Scientist: The target is an oxidoreductase from Rhizobium.

Target sequence: MALINQLGYEIPDRWIYPAAGEHGSFAAFHVGSVDIIERLDAAPVCGRPTGVLLNSESPLGVVAELLERIDLIVVPFAKLRDGRGFTLARALRGQHGYMGDVRAIGDLLPDQLQLLVQCGFTSIVLPPNHPASQWRPAQLPTSGAAVQPKPLLQRLVRRSQ

Starting minibinder sequence: SEALEALVRIAREFLKKRLPGSSEAIVEEYGDEKDEETARYYLSVASIYSPEIEAAWNALKAQ

Predicted starting complex, target first:
């Protein structure tokens, strides 16, 4: 699967997402489902890269105390008319002040790039039918308004100290 | 309500301009149906672009 940043340029994806119907894990560079968040809460604090997959119905309160430990939050878009992911991202950035990478995955279209960025998304896992070349806008993006996540290396170094 | 249905129509027309590809895909996949899920999509997405639509929707939710 291809991964793009807020500007529509392809970037390497180091993360392993859970298979459909599975919860994954919180091992380094693995994305674990919010449904097993207690396993992250119970784990020793360490500097490993940690990713969480939300579901559309989970209140953000279940991850709120753990946000400083989470480097990547993945927000699913189950179907094209499901707008709940936009609301979740806006709440992460606004209400919770989350500064990590917020990533969209699922049923997405290229003309949504600016909308996703405005909501606080910083990366997008592309659906197979919309390759990276379709996501670059015809106009220059308004980069001054976009959220800029702290780089993963800065977050990992800070936590390791 | 009649006011909510009017706001949904305003939101839909607003989004046809901002997200023409997504708007076409919504109509193609779901038709031009006025079910609650499609209406909520139009309202929530248009509210991101338009503080005016957001304020109107918030006012209707408070009733």
């Amino acid at each position: 699967m291809a991964l793009i940043n807020q500007l529509g340029y392809e970037i390497p994806d180091r993360w392993i997402y859970p298979a459909a119907g599975e919860h994954g894990s919180f091992a380094a560079f693995h994305v674990g489902s919010v449904d097993i968040i207690e396993r992250l809460d119970a784990a020793p604090v360490c500097g490993r890269p940690t990713g969480v997959l939300l579901n559309s119905e989970s209140p953000l309160g279940v991850v709120a105390e753990l946000l400083e430990r989470i480097d990547l939050i993945v927000v699913p878009f189950a179907k094209l008319r499901d707008g709940r992911g936009f609301t979740l991202a806006r709440a992460l950035r606004g209400q919770h002040g989350y500064m990590g990478d917020v990533r969209a995955i699922g049923d997405l279209l290229p003309d949504q790039l600016q909308l996703l960025v405005q909501c606080g998304f910083t990366s997008i896992v592309l659906p197979p039918n919309h390759p990276a070349s379709q996501w670059r806008p015809a106009q220059l993006p308004t980069s001054g308004a976009a959220v800029q996540p702290k780089p993963l290396l800065q977050r990992l170094v800070r936590r390791s100290q | 309500s009649e006011a909510l249905e009017a706001l949904v129509r305003i939101a839909r027309e607003f989004l046809k301009k901002r997200l023409p590809g997504s708007s076409e895909a919504i109509v193609e996949e779901y038709g031009d149906e006025k079910d609650e899920e499609t209406a909520r999509y139009y309202l929530s997405v248009a509210s991101i672009y338009s503080p005016e639509i957001e304020a109107a929707w918030n006012a209707l939710k408070a009733q």

Colleague: All the structures and binding outcomes here are computed predictions, not laboratory measurements.

Scientist: What happens when the binder takes Y30D in helix 2 and D35Q in the following loop?

Colleague: Predicted binding is sharply reduced. Originally, Y30 lies against the target's R81, and D35 forms a salt bridge with that arginine. The replacements remove both the ring and that charged partner, and no reliable pose emerges. Either loss could be responsible.

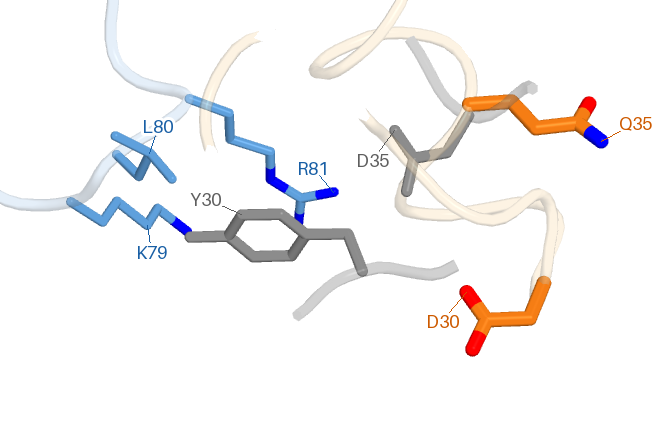
Y30D and D35Q are overlaid on the earlier pose, with old side chains gray, new ones orange and target residues K79, L80 and R81 blue. Dashes in these pictures mark polar contacts in a single prediction; the discussion ignores those that don't recur across predictions.

Scientist: How about L19E, in the loop before helix 2, with Y30W?

Colleague: This design scores far below the start, and its position on the target is uncertain. L19 normally rests against the target's D111, so a glutamate there might bring two negative charges together. The larger ring at position 30 could also contribute.

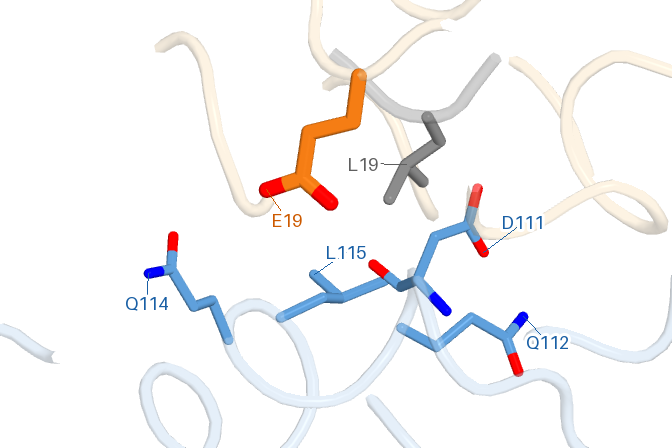
L19E is overlaid on the earlier pose near target D111, Q112 and L115.

Scientist: And L19Y with Y41Q, in helix 3?

Colleague: The pair is predicted to be very harmful. Y41Q removes a ring that lies against the target's R81, while L19Y adds bulk beside its D111. Aromatic rings suit arginine's flat charged group, but without a dependable pose, that explanation is only a guess.

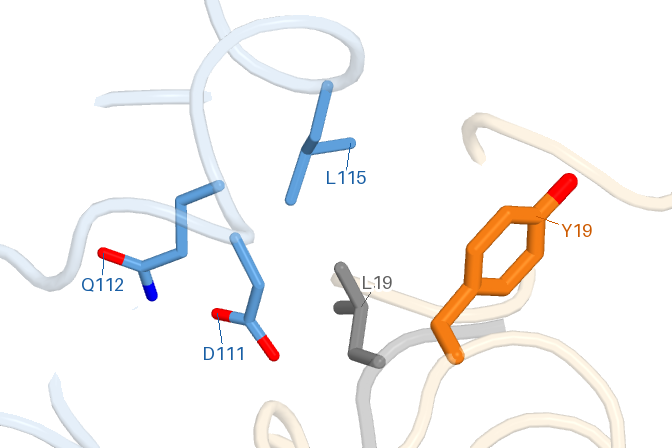
L19Y is shown on the earlier pose with target D111, Q112 and L115.

Scientist: What do A25S in helix 2 and E54H in helix 4 do?

Colleague: They greatly reduce predicted binding, leaving no convincing placement. In the starting design, A25 only grazes the target's L80 and L109, and E54 has no lasting contact. Those contacts don't explain such a large drop.

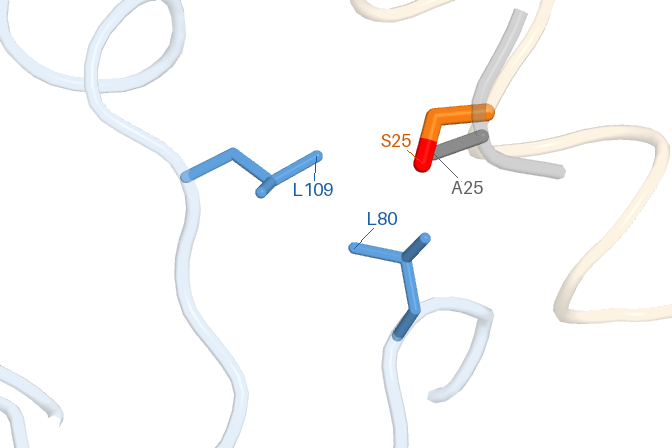
A25S is overlaid on the earlier pose beside target L80 and L109.

Scientist: Suppose Y30W comes with L19Q.

Colleague: That scores far below the start too, with no trustworthy pose. Glutamine is neutral, so repulsion from the target's D111 cannot account for both Y30W designs. Losing leucine's contact there, altering the ring against the target's R81, or both, may matter.

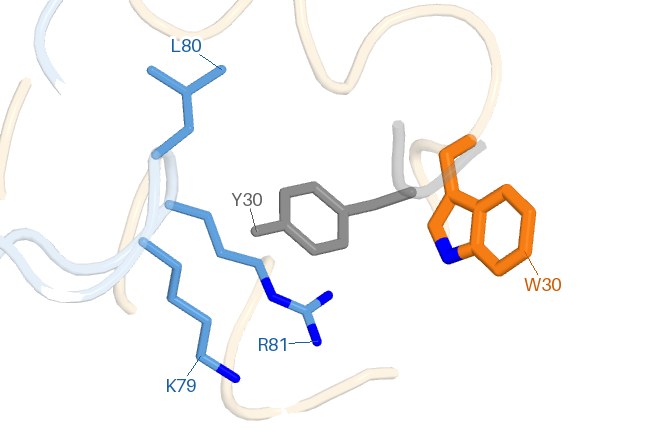
Y30W is shown on the earlier pose with target K79, L80 and R81.

Scientist: What about G21A and Y30F, both in helix 2?

Colleague: Predicted binding is reduced. A21 keeps glycine's backbone hydrogen bond to the target's D111, and F30 still meets its R81 while also reaching K79. The binder shifts position, but these contacts offer no clear cause for the decline.

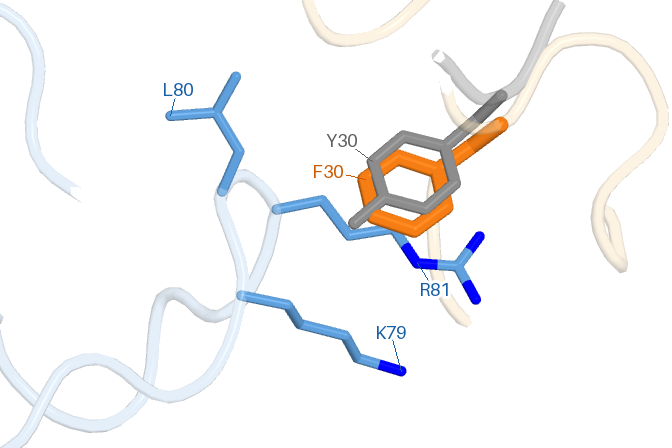
Y30F appears with target K79, L80 and R81.

Scientist: How does G21P fare with E37R, in helix 3?

Colleague: The combination is predicted to be strongly harmful, and the binder cannot be placed reliably. E37 forms salt bridges with the target's K79 and R81, so arginine probably turns attraction into repulsion. Proline also restricts the backbone, which might disturb position 21's hydrogen bond to the target's D111.

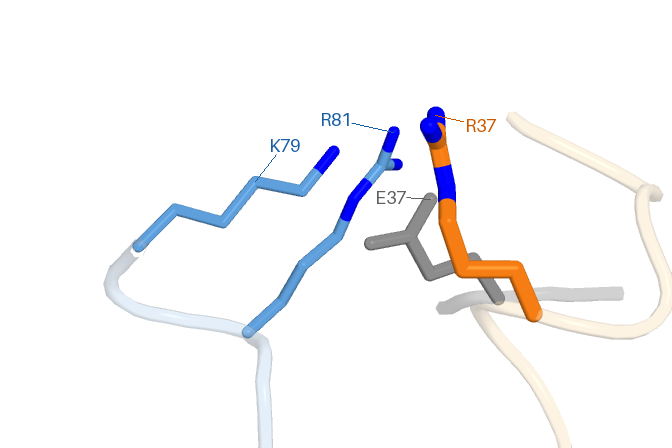
E37R is overlaid on the earlier pose near target K79 and R81.

Scientist: And E37D together with E54G?

Colleague: It scores far below the start, which is still the best design so far. No dependable pose emerges. Aspartate keeps the charge but may be too short to bridge the target's K79 and R81, while glycine could loosen the binder's helix 4.

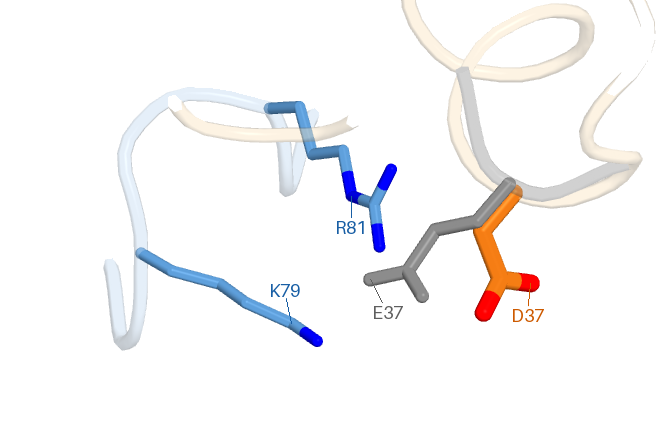
E37D is shown on the earlier pose with target K79 and R81.

Scientist: What comes of E29Q in helix 2 and S44I in helix 3?

Colleague: Predicted binding is improved, making this the best design so far, and both replacements carry forward. E29 sits close to the target's negatively charged D107, whereas neutral Q29 merely brushes D107 and L80. S44 has no consistent partner, but I44 settles against the target's G83 and F86. The binder's Y41 also gains a hydrogen bond to the target's Q112. Less repulsion and more hydrophobic contact are both plausible reasons, and their effects can't be separated here.

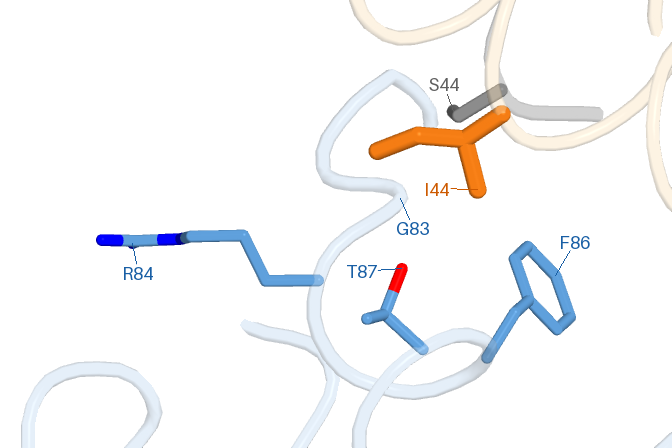
S44I appears with target G83, R84, F86 and T87.

Scientist: On that background, what do G21W and I26M in helix 2 do?

Colleague: The design scores above its parent and becomes the best design so far, so both are kept. W21 retains the backbone hydrogen bond to the target's D111 and spreads its ring over L109, P110, D111 and H130, a surface glycine has no side chain to cover. M26 touches the target's L80 and R81, as isoleucine does. The binder's E37 now lies near the target's D82, a like charge. The added ring contact may outweigh that, though methionine could share the credit.

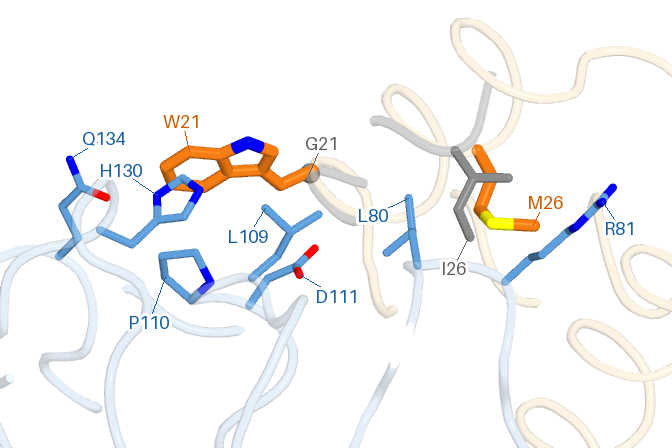
G21W and I26M appear with target L80, R81, L109, P110, D111 and H130, with the old binder laid onto the new pose.

Scientist: What about A25L and M26S, neighbors in that helix?

Colleague: They are predicted to be very harmful, and the pose becomes uncertain. Small, polar serine probably cannot replace methionine against the target's L80 and R81. Leucine might also crowd the spot where A25 just reaches the target's L80 and L109.

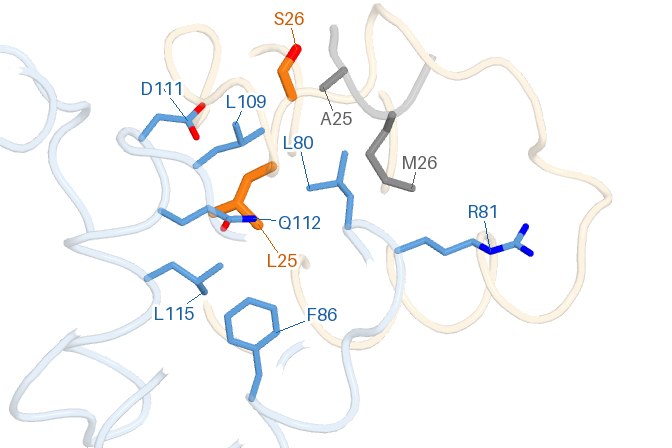
A25L and M26S are overlaid on the earlier pose near target L80, R81 and L109.

Scientist: And E52D with A59S, both in helix 4?

Colleague: Predicted binding is essentially unchanged. Neither position holds a steady contact with the target before or after, which may be why these mild replacements are tolerated. They aren't carried forward.

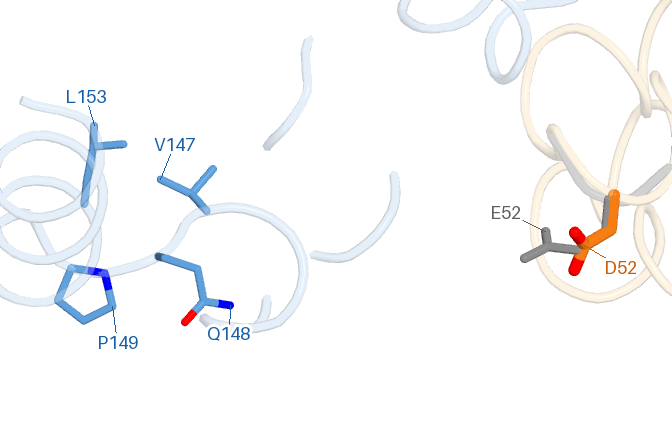
E52D is shown with target V147, Q148, P149 and L153.

Scientist: How does L19V do alongside S22Y, in helix 2?

Colleague: This scores far below the best design so far and has no reliable placement. S22 hydrogen bonds to the target's D111 through its backbone, and to D111 and Q112 through its side chain. Tyrosine carries its hydroxyl much farther out and probably cannot reproduce that arrangement. Shorter valine may also lose leucine's contact with D111.

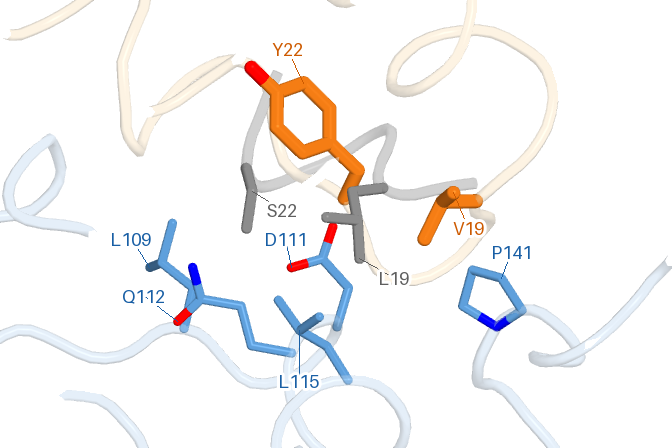
S22Y and L19V are shown on the earlier pose with target L109, D111, Q112 and L115.

Scientist: What happens with Q29V and, in helix 3, Y49W?

Colleague: Predicted binding is greatly reduced. Beforehand, Q29 only skims the target's L80, and Y49 rests on its L115. Tryptophan might fit poorly there, and valine is less suited to a helix than glutamine, but there is no credible pose to support either idea.

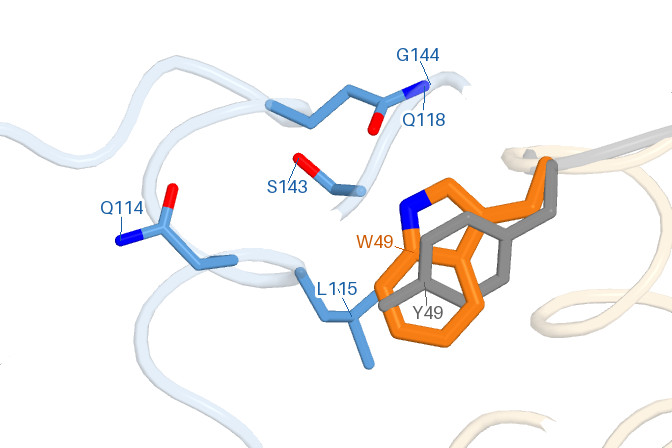
Y49W is overlaid on the earlier pose near target Q114, L115 and Q118.

Scientist: What about T38D in helix 3 and S50Y in the loop after it?

Colleague: Together they are predicted to be strongly harmful. T38's hydrogen bond to the target's R81 becomes a salt bridge, and position 50 has no regular target contact either way. The binder's Y49 gains a hydrogen bond to the backbone of the target's L115, and E37 no longer sits near the target's D82. All that looks favorable or neutral, so the contacts don't explain the result.

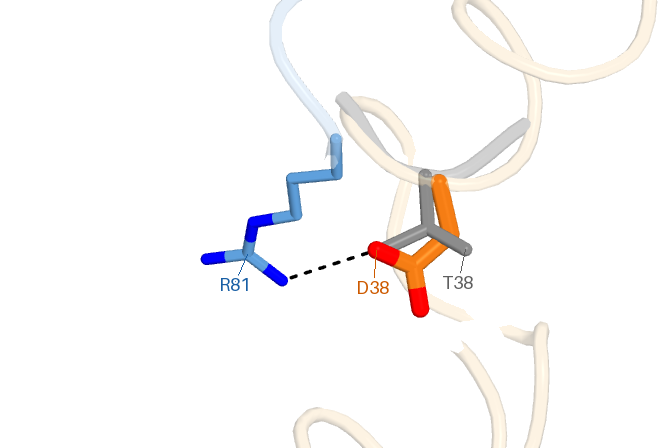
T38D appears beside target R81.

Scientist: And I48V in helix 3 with E52I?

Colleague: These are predicted to be helpful, and both join the best design so far. Smaller V48 gives up the target's F86 but still touches R90, L115, Q118 and C119, and keeps the backbone hydrogen bond to Q118. The binder's Y41 now also reaches the target's L80, so trimming the side chain may let helix 3 seat better. I52, like E52, has no steady target contact, but it could act through the binder's fold or charge.

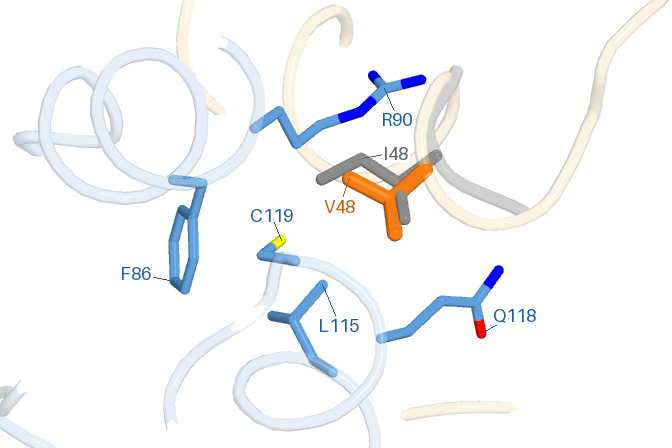
I48V is shown with target F86, R90, L115, Q118 and C119.

Scientist: What does Y30W do when paired with I44H?

Colleague: The design scores far below its parent. W30 keeps the contact with the target's R81 and adds L80. H44 leaves the target's F86, lying against G83 and R84 and hydrogen bonding to T87. Elsewhere, the binder's Y41 gains a hydrogen bond to target Q112 and its E37 is no longer near target D82, but its loop residue E33 loses a salt bridge with R81. The new polar contacts may not repay those losses, although Y30W could itself be costly.

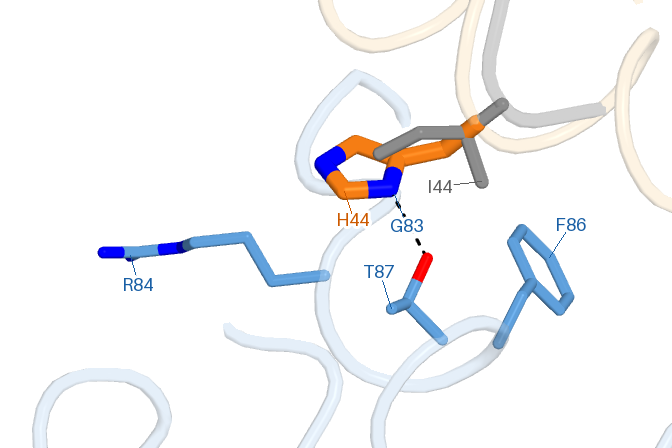
I44H appears with target G83, R84, F86 and T87.

Scientist: How about I44S and V48I, which restore the starting residues there?

Colleague: Predicted binding is sharply reduced. S44 loses isoleucine's hold on the target's G83 and F86, while I48 regains F86 but loses its contacts with Q118. The binder's W21 picks up target Q134, but its E33 no longer bridges to target R81, and its Y41 leaves target L80. This suggests that I44 with V48 suits the surface better, without showing which matters more.

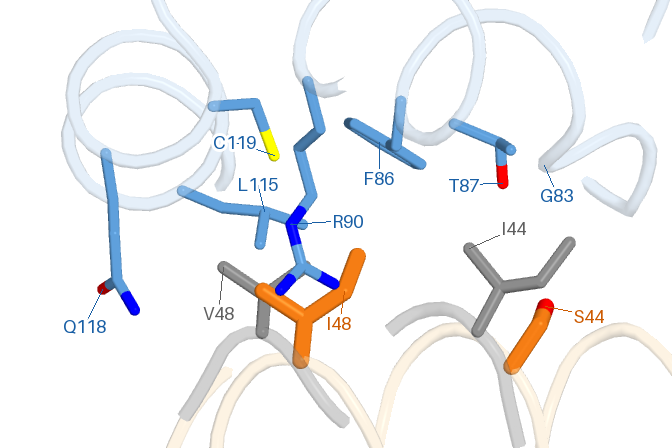
V48I and I44S are shown with target G83, F86, R90, L115, Q118 and C119.

Scientist: Which design is best overall?

Colleague: The one carrying G21W, I26M, E29Q, S44I, I48V and E52I. It scores far above the start, and its interface is predicted with confidence.

Final sequence: SEALEALVRIAREFLKKRLPWSSEAMVEQYGDEKDEETARYYLIVASVYSPIIEAAWNALKAQ

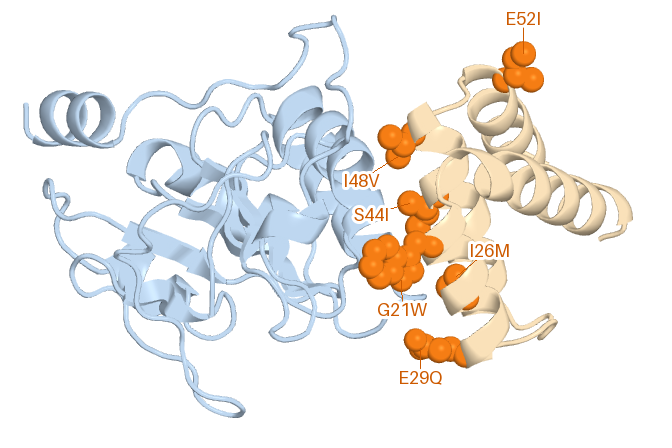
The whole final complex shows the target in pale blue and the binder in pale orange, with side chains that differ from the start as orange spheres.

Scientist: So what does this target want from a binder?

Colleague: The predictions favor surrounding the target's R81 with nonpolar and aromatic side chains, here M26, Y30 and Y41, along with acidic E33, D35 and E37 and a hydrogen bond from T38. E37 also pairs with the target's K79.

Around the target's D111, they favor leucine at binder position 19, a small hydrogen-bonding serine at 22, and a broad ring at 21 that also covers the target's L109, P110 and H130. Across the patch formed by the target's F86, L115 and C119, they favor the binder's hydrophobic I44, V45, V48 and Y49, while its E54 forms a salt bridge with the target's R90.

They lean against a negative charge at binder position 29, a positive one at 37, polar side chains at 26 or 44, bulk at 22, and replacing L19 or Y30. Because every replacement comes paired with another, each of these preferences remains an inference.